The target is a MarR-type helix-turn-helix domain protein from Bacillaceae, with the sequence: MNTFNNNILESFSEINRAIYKLEKLEADKHGITVVQLKTIYHINLNPNIGLSELAEKLRLTNSTVSGVVDRLVQNNFVERVIPHTDRRAISLLLSKKGEELLETIFSSDNTTITRLNGLLEIPEEEIQHLLRLHKLVLSKLKFQEEKI

The starting design is a 93-residue minibinder, with the sequence: GLTPLEKDIVDAFNAFVDQYGPLPVSDDDDLDDVVEDILRDLGIDDPDVISAARRAAREARDEYFASGGSPSDETAYKEAIYSAMIEALRAAQ

Folding the sequences together gives this model.
């Protein structure tokens, strides 16, 4: 096995592609993009998140995220609010429509989210082993960056 | 140089690769999906423009590998794709 045919690296690539396909399948059901869906999801997880932190989580520029948020506000998925405790801040919250979208996504028996729930069928001891091996792989890949 | 929209296209492809790994190689539908979503996130919804960009991306992928491009050079592959898309968008104006 050489570095171009490394089964560990190919496995991660296959998992990343599978995750993207699941996200795309779900986004298409609702007529939105994957970035729009992830934006809604991150706002739900981080109520009152600002644009800069959202851009960091999405790994997109502030310019792109601002445009994505503008379209989500125009379509009534997201609201801009000024927190009472800090009137200089502008925070992002889901609208009722945005909350209902996520409720639909997570409550459907036939959604692609049901496939993610299949991960819960993996025995807990196998999950812990996987996480340990993942940490070990990361330590091998980060060695050059952390060697001081 | 690149227009603001074209810079945003480059940034979107960089973000995709950073988050999900290399652009799709063998599956036309997967590459089409990436192209379409990036354009829609940037406000480009015209079906004819999206179709032209998808076609350009597929042709660039095919030419990249036919000319001996390396699957391990993810940056060169990504640059071949978005450069062809930018040229197609310029031609569609």
């Amino acid at each position: 096995m050489n570095t171009f045919n490394n089964n560990i690296l190919e496995s991660f690539s296959e998992i990343n592609r599978a995750i993207y396909k699941l996200e795309k399948l779900e986004a298409d059901k609702h007529g939105i993009t994957v970035v729009q869906l992830k934006t809604i999801y991150h706002i739900n997880l981080n109520p009152n998140i600002g644009l800069s932190e959202l851009a960091e989580k999405l790994r997109l520029t502030n310019s792109t995220v601002s445009g994505v948020v503008d379209r989500l506000v125009q379509n009534n998925f997201v609201e801009r609010v000024i927190p009472h405790t800090d009137r200089r801040a502008i925070s992002l919250l889901l609208s009722k429509k945005g909350e209902e979208l996520l409720e639909t996504i997570f409550s459907s028996d036939n959604t692609t989210i049901t496939r993610l729930n299949g991960l819960l069928e993996i025995p807990e001891e196998e999950i812990q082993h996987l996480l340990r091996l993942h940490k070990l792989v990361l330590s091998k890949l980060k060695f050059q960056e952390e060697k001081i | 140089g690149l227009t603001p929209l074209e810079k945003d296209i480059v940034d979107a492809f960089n973000a995709f690769v950073d988050q999900y790994g290399p652009l799709p190689v063998s599956d036309d539908d997967d590459l089409d999906d990436v192209v379409e979503d990036i354009l829609r996130d940037l406000g480009i919804d015209d079906p004819d423009v999206i179709s032209a960009a998808r076609r350009a991306a597929r042709e660039a992928r095919d030419e990249y590998f036919a000319s001996g491009g390396s699957p391990s050079d993810e940056t060169a592959y990504k640059e071949a794709i978005y450069s062809a898309m930018i040229e197609a968008l310029r031609a569609a104006q």

The site is largely helical, and combines target Tyr20, a cluster of small side chains (Thr33, Val35 and Val68), a loop carrying Leu60 and Thr61, and the basic residues Lys21, Lys24, Lys38, Arg59 and Arg71. The binder meets it with helices 1 and 3, both rich in aspartate. All structures and effects on binding described here are computed predictions, and none has been measured. Each mutant changes the binder and is compared with the baseline, the best design up to that point.

Val34Met + Asp41Asn is predicted to be severely damaging, and yields no reliable binding pose. Both positions lie in helix 3. In the baseline, binder Val34 rests against target Tyr20, while Asp41 hydrogen-bonds to target Thr33 and sits against Val35 and Val68. Methionine needs more room than valine, and asparagine keeps the shape of aspartate without its charge; either could be responsible.

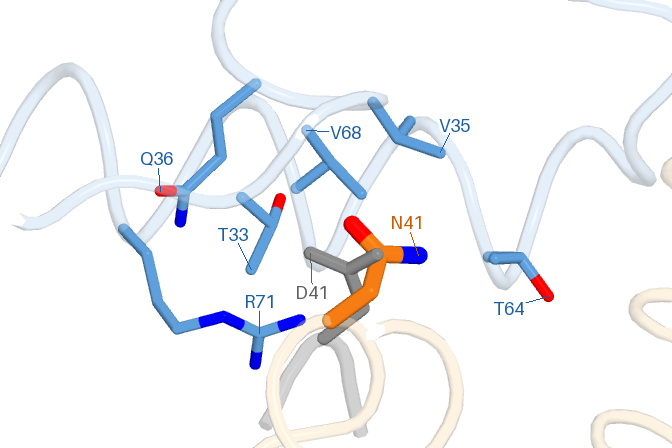
Asp41Asn near target Thr33, Val35, Val68 and Arg71, with the old side chain in gray, the new one in orange and the target's residues in blue. Each close-up shows one of several predicted models, with close polar atoms joined by dashes; the text goes by what most predictions agree on, which may be fewer bonds.

For Tyr20Gln + Asp37Glu, the prediction is strongly damaging, with no dependable model of the complex. Binder Tyr20, in helix 1, normally lies against target Tyr20 and hydrogen-bonds to Glu23 and Lys38. Binder Asp37, in helix 3, pairs with target Lys24 and bonds to the backbone of target Val34. Glutamine lacks the ring, and glutamate may carry its charge too far out to satisfy both partners.

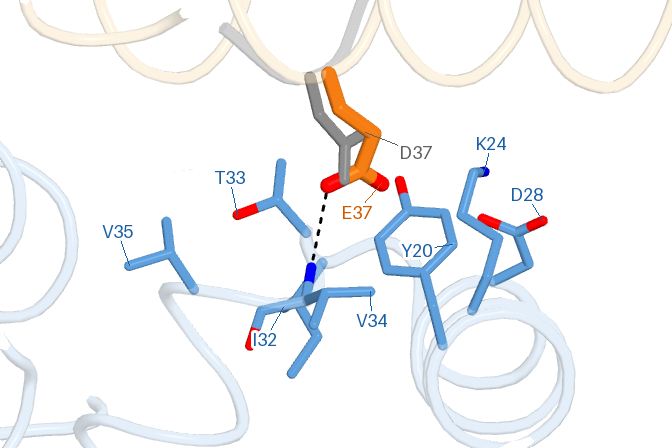
Asp37Glu beside target Lys24, Thr33 and Val34.

Ala12Glu + Arg40Lys is predicted to be advantageous. In helix 1, Glu12 reaches target Thr64, where alanine made no lasting contact. Nearby, binder Asp8 gains a hydrogen bond to that threonine and Asp11 gains contact with target Leu60. In helix 3, Arg40 held a positive charge close to target Lys24, whereas Lys40 only grazes target Thr33 and Arg71. Better packing and relief of repulsion may both contribute, outweighing the arginine's lost bond to the backbone of target Gly31. Both changes enter the baseline.

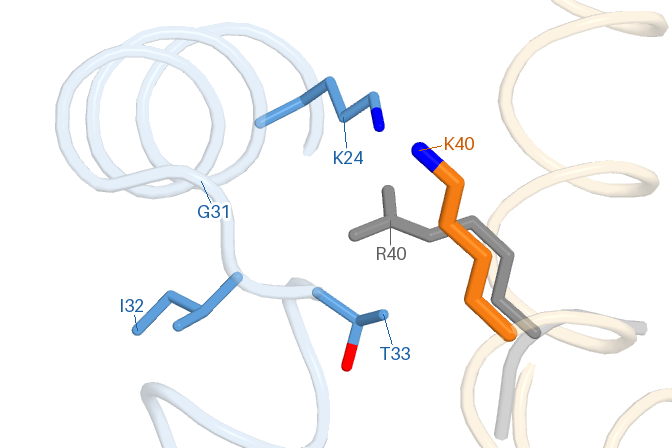
Arg40Lys with target Lys24, Gly31 and Thr33.

A damaging effect is predicted for Asp27Asn + Asp41Ser. Binder Asp27, in a loop, only brushed target Lys21, and asparagine makes no regular contact. Ser41 still touches target Thr33 but loses the hydrogen bond to it, along with the contacts to target Val68 and Arg71. The larger loss is at position 41, which suggests that serine is too short there, although removing two negative charges near a basic surface may also matter.

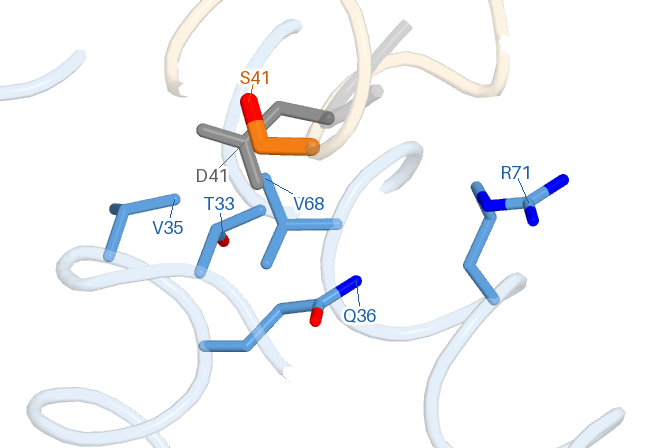
Asp41Ser among target Thr33, Val68 and Arg71.

Tyr20Glu + Asp37Gln is predicted to be highly damaging, and the binder finds no convincing placement. Glu20 removes the aromatic ring and would bring a negative charge toward target Glu23, while Gln37 cannot form the salt bridge to target Lys24. Because the same positions changed together before, their effects remain entangled.

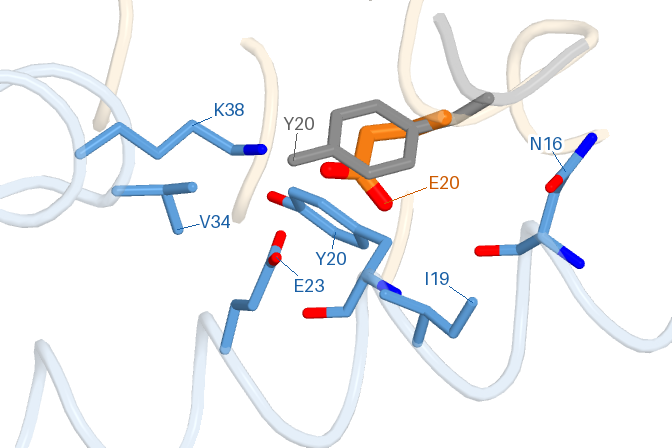
Tyr20Glu, laid onto the earlier design's pose, near target Tyr20, Glu23 and Lys38.

The helix 1 mutant Asp11Asn + Phe16Leu is predicted to be damaging. Binder Asp11 hydrogen-bonds to target Thr64 and to both the side chain and backbone of Thr61; asparagine merely rests on Thr61. Leu16 gives up the phenylalanine's contact with target Tyr20 and only skims Val35. The salt bridge from binder Asp18 to target Arg59 also disappears, consistent with a loosening along the helix.

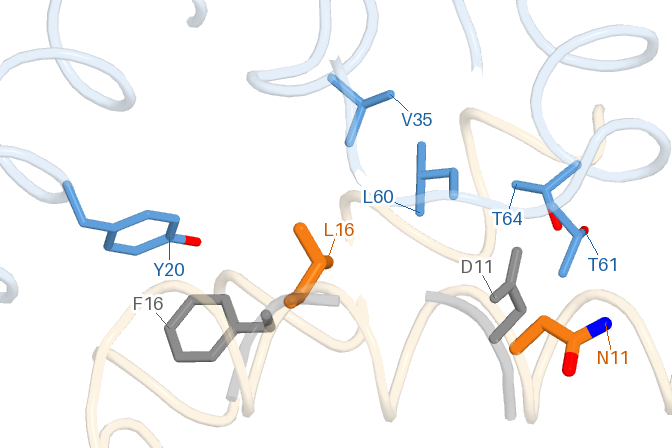
Asp11Asn + Phe16Leu with target Tyr20, Val35, Thr61 and Thr64.

With Asp8Glu + Ala15Ile, also in helix 1, the predicted effect is severely damaging. The longer Glu8 loses the aspartate's hydrogen bonds to target Ser63 and Thr64. Ile15 touches target Leu60 as alanine did, but binder Asp11 loses its contact with that leucine and its bonds to target Thr61. Extra bulk at either position may hold the helix away from the target loop.

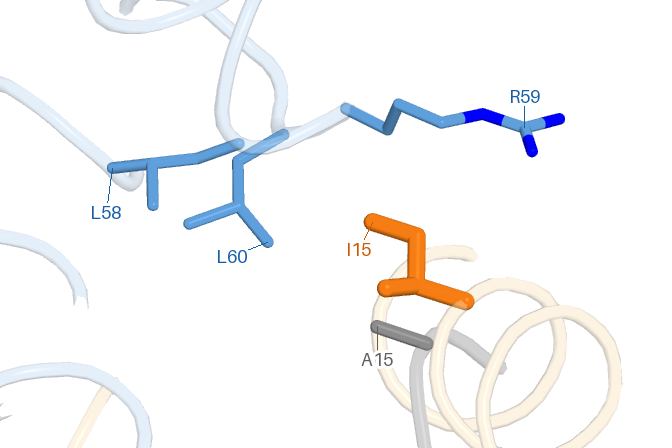
Ala15Ile next to target Leu58, Arg59 and Leu60.

Glu12Gln + Phe16Thr is likewise predicted to be strongly damaging. Gln12 preserves the contact with target Thr64, but Thr16 no longer reaches target Tyr20, and binder Asp8 loses its bond to target Ser63. Loss of the aromatic ring is a plausible cause, as with Phe16Leu. Threonine's poor helix propensity and the charge removed at position 12 could add to it.

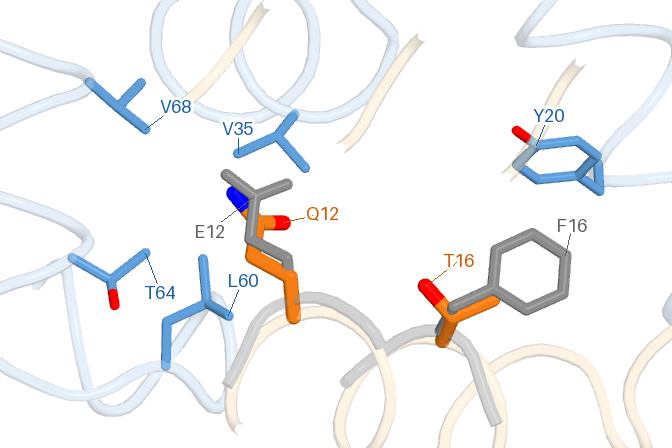
Glu12Gln + Phe16Thr with target Tyr20, Leu60 and Thr64.

The prediction for Asp8Leu + Leu42Asp is damaging. Leu8 touches target Ser63 but has no polar group to bond with it or with Thr64, and binder Asp11 again loses its bonds to target Thr61. In helix 3, Leu42 made only glancing contact with target Arg71, and the new aspartate forms no salt bridge despite its complementary charge.

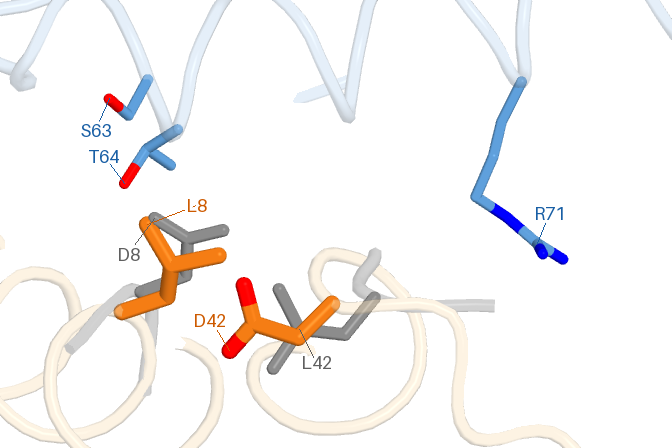
Asp8Leu + Leu42Asp with target Ser63, Thr64 and Arg71.

Asp8Leu + Asp18Ile is predicted to be damaging as well. Leu8 lies against target Ser63 and Thr64, and Ile18, further along helix 1, lies against target Arg59. Both stay in contact, but hydrogen bonds and a salt bridge give way to simple packing, apparently a poor exchange on this polar surface.

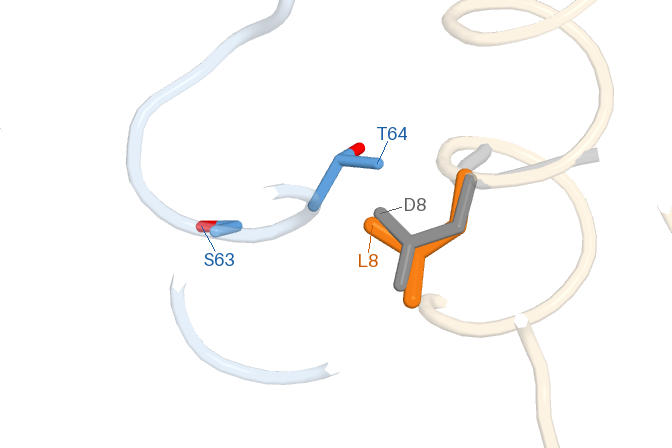
Asp8Leu beside target Ser63 and Thr64.

Combining Asp11Glu + Asp18Leu gives a mutant in which the changes are predicted to be damaging. Glu11 keeps its charge yet loses the hydrogen bonds to target Thr61 and Thr64, and Leu18 touches target Arg59 without an ion pair. Taken with Asp11Asn, this suggests that position 11 needs both the length and the carboxylate of aspartate, though neither change is tested alone.

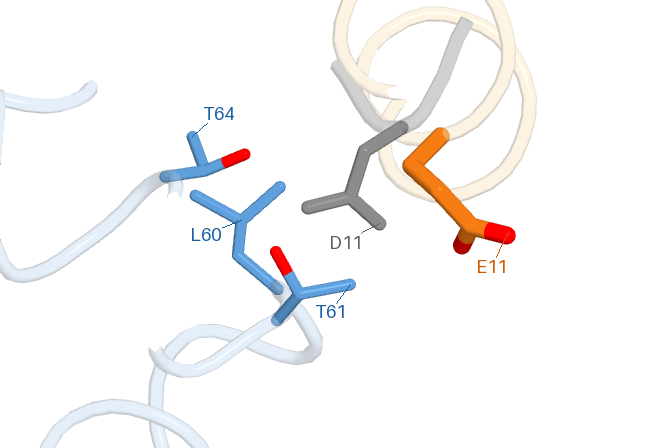
Asp11Glu with target Leu60, Thr61 and Thr64.

An advantageous effect is predicted for Leu23Ser + Pro71Ser. Neither original residue makes steady contact with the target. Ser23, in helix 2, comes lightly against target Ser13 and Arg17, and binder Ser71, in a loop, stays out of the interface. The main gains are indirect: binder Asp27 and Asp30 now form salt bridges with target Arg17, and Asp30 takes over from binder Val34 against target Tyr20. The smaller serine at position 23 may let this edge settle closer, but a role for position 71 cannot be excluded. Both changes are carried into the baseline.

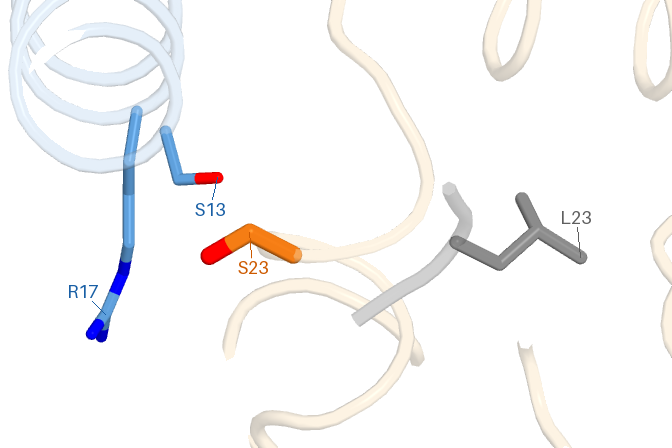
Leu23Ser near target Ser13 and Arg17, with the old binder laid onto the new pose.

Asp8Gln + Asp30Ile is predicted to be severely damaging, leaving no trustworthy pose. Binder Asp30, in helix 3, now pairs with both target Arg17 and Lys21, which isoleucine cannot do. Glutamine also replaces the short side chain bonded to target Ser63 and Thr64, so two separate polar anchors are probably disturbed at once.

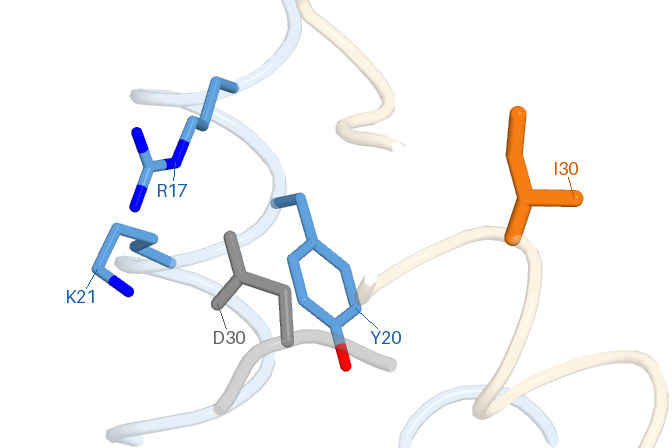
Asp30Ile, laid onto the earlier design's pose, with target Arg17, Tyr20 and Lys21.

For Asp30Tyr + Asp41Met the predicted outcome is highly damaging, and the binding geometry is again unresolved. Tyrosine removes the charge facing target Arg17 and Lys21. Methionine cannot reproduce the bonds that binder Asp41 makes in this baseline to target Thr33 and Gln36. Both replacements are also bulkier and may crowd helix 3 against the target.

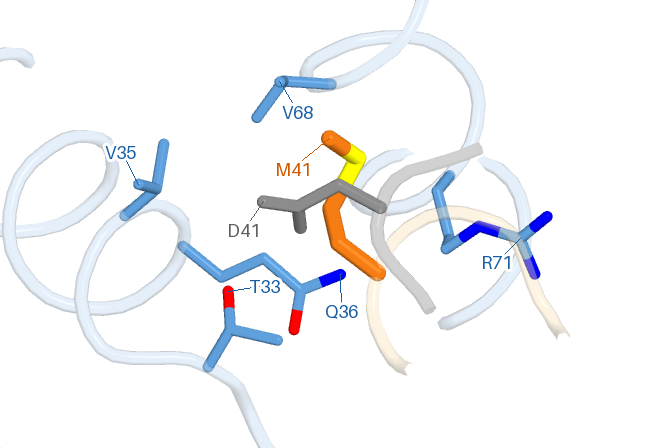
Asp41Met among target Thr33, Val35, Gln36 and Val68.

Asp8Phe + Glu12Ala is predicted to be damaging. Phe8 covers target Thr64 and reaches Val68, but forfeits the aspartate's hydrogen bonds, and binder Asp41 loses its own contact with Val68. Ala12 leaves target Thr64 and scarcely meets Leu60. The added aromatic surface does not appear to make up for these losses.

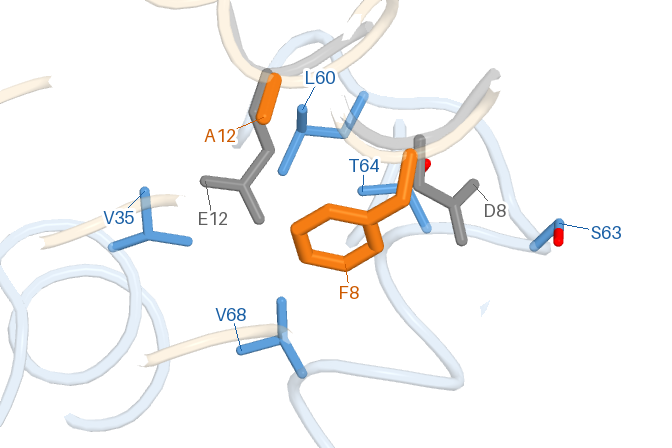
Asp8Phe + Glu12Ala with target Leu60, Ser63, Thr64 and Val68.

A strongly damaging effect is predicted for Asp37Thr + Gly43Thr. Thr37 remains against target Thr33 but loses the salt bridge to target Lys24 and the bond to the backbone of target Val34. Binder position 43, in the loop after helix 3, has only marginal contact with target Arg71 either way. The lost polar interactions are the likeliest explanation, although replacing a loop glycine could also strain the binder.

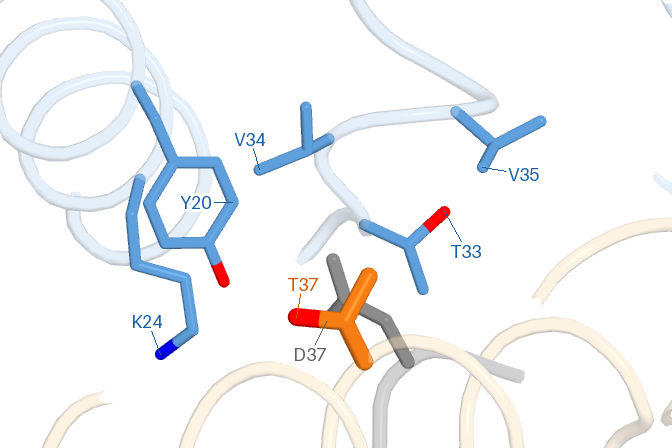
Asp37Thr beside target Lys24, Thr33 and Val34.

Asp8Ser + Asp45Gln is predicted to be tolerated, with no clear gain or loss. Ser8 loses the bond to target Ser63 but keeps the one to Thr64, suggesting that a short polar side chain can suffice. Gln45, in a binder loop, gives up a salt bridge to target Arg71, which therefore seems dispensable in this pairing. The baseline is unchanged.

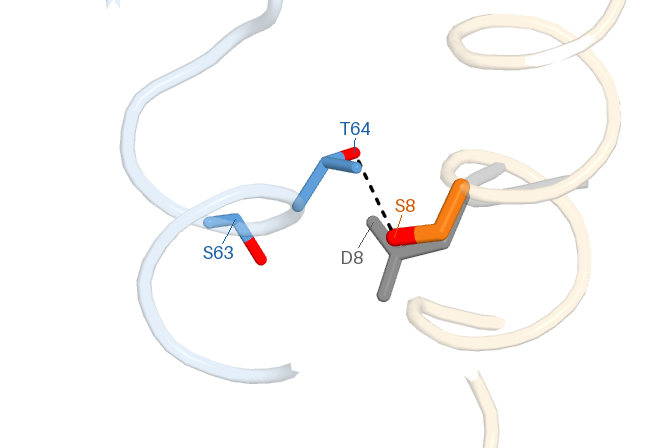
Asp8Ser with target Ser63 and Thr64.

The best design overall carries Ala12Glu + Leu23Ser + Arg40Lys + Pro71Ser. It is predicted to be far better than the starting design, with a confidently modelled interface, and its sequence is: GLTPLEKDIVDEFNAFVDQYGPSPVSDDDDLDDVVEDILKDLGIDDPDVISAARRAAREARDEYFASGGSSSDETAYKEAIYSAMIEALRAAQ

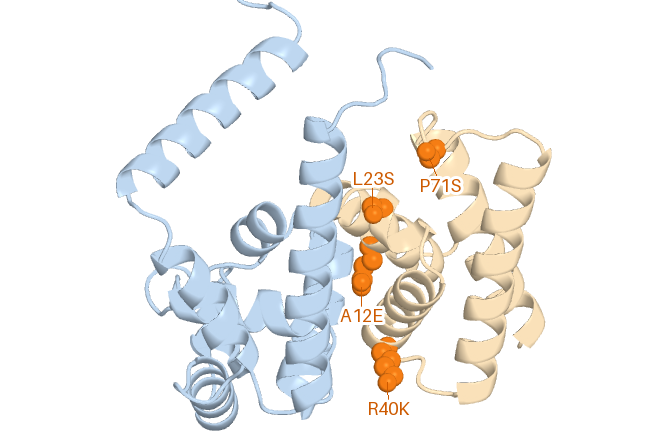
The final complex, with the target in pale blue, the binder in pale orange and the side chains that differ from the start as orange spheres.

Since every mutant pairs two changes, preferences at single positions are inferences. On helix 1, the predictions favor a short hydrogen-bonding residue, aspartate or serine, at position 8, with Asp11 and Glu12 completing the fit to target Thr61, Ser63 and Thr64. They also favor a small Ala15 against target Leu60, Asp18 opposite target Arg59, and aromatic rings at binder positions 16 and 20 against target Tyr20.

On helix 3, the predictions favor aspartate at position 30 for target Arg17 and Lys21, at 37 for target Lys24 and the Val34 backbone, and at 41 for target Thr33 and Gln36. Lysine at 40 and serine at 23 and 71 belong to the preferred combinations, while the charge at 45 looks optional. The changes to avoid are hydrophobic replacements for the anchoring aspartates, loss of the aromatic rings, and even the seemingly conservative swaps of those aspartates for glutamate or asparagine.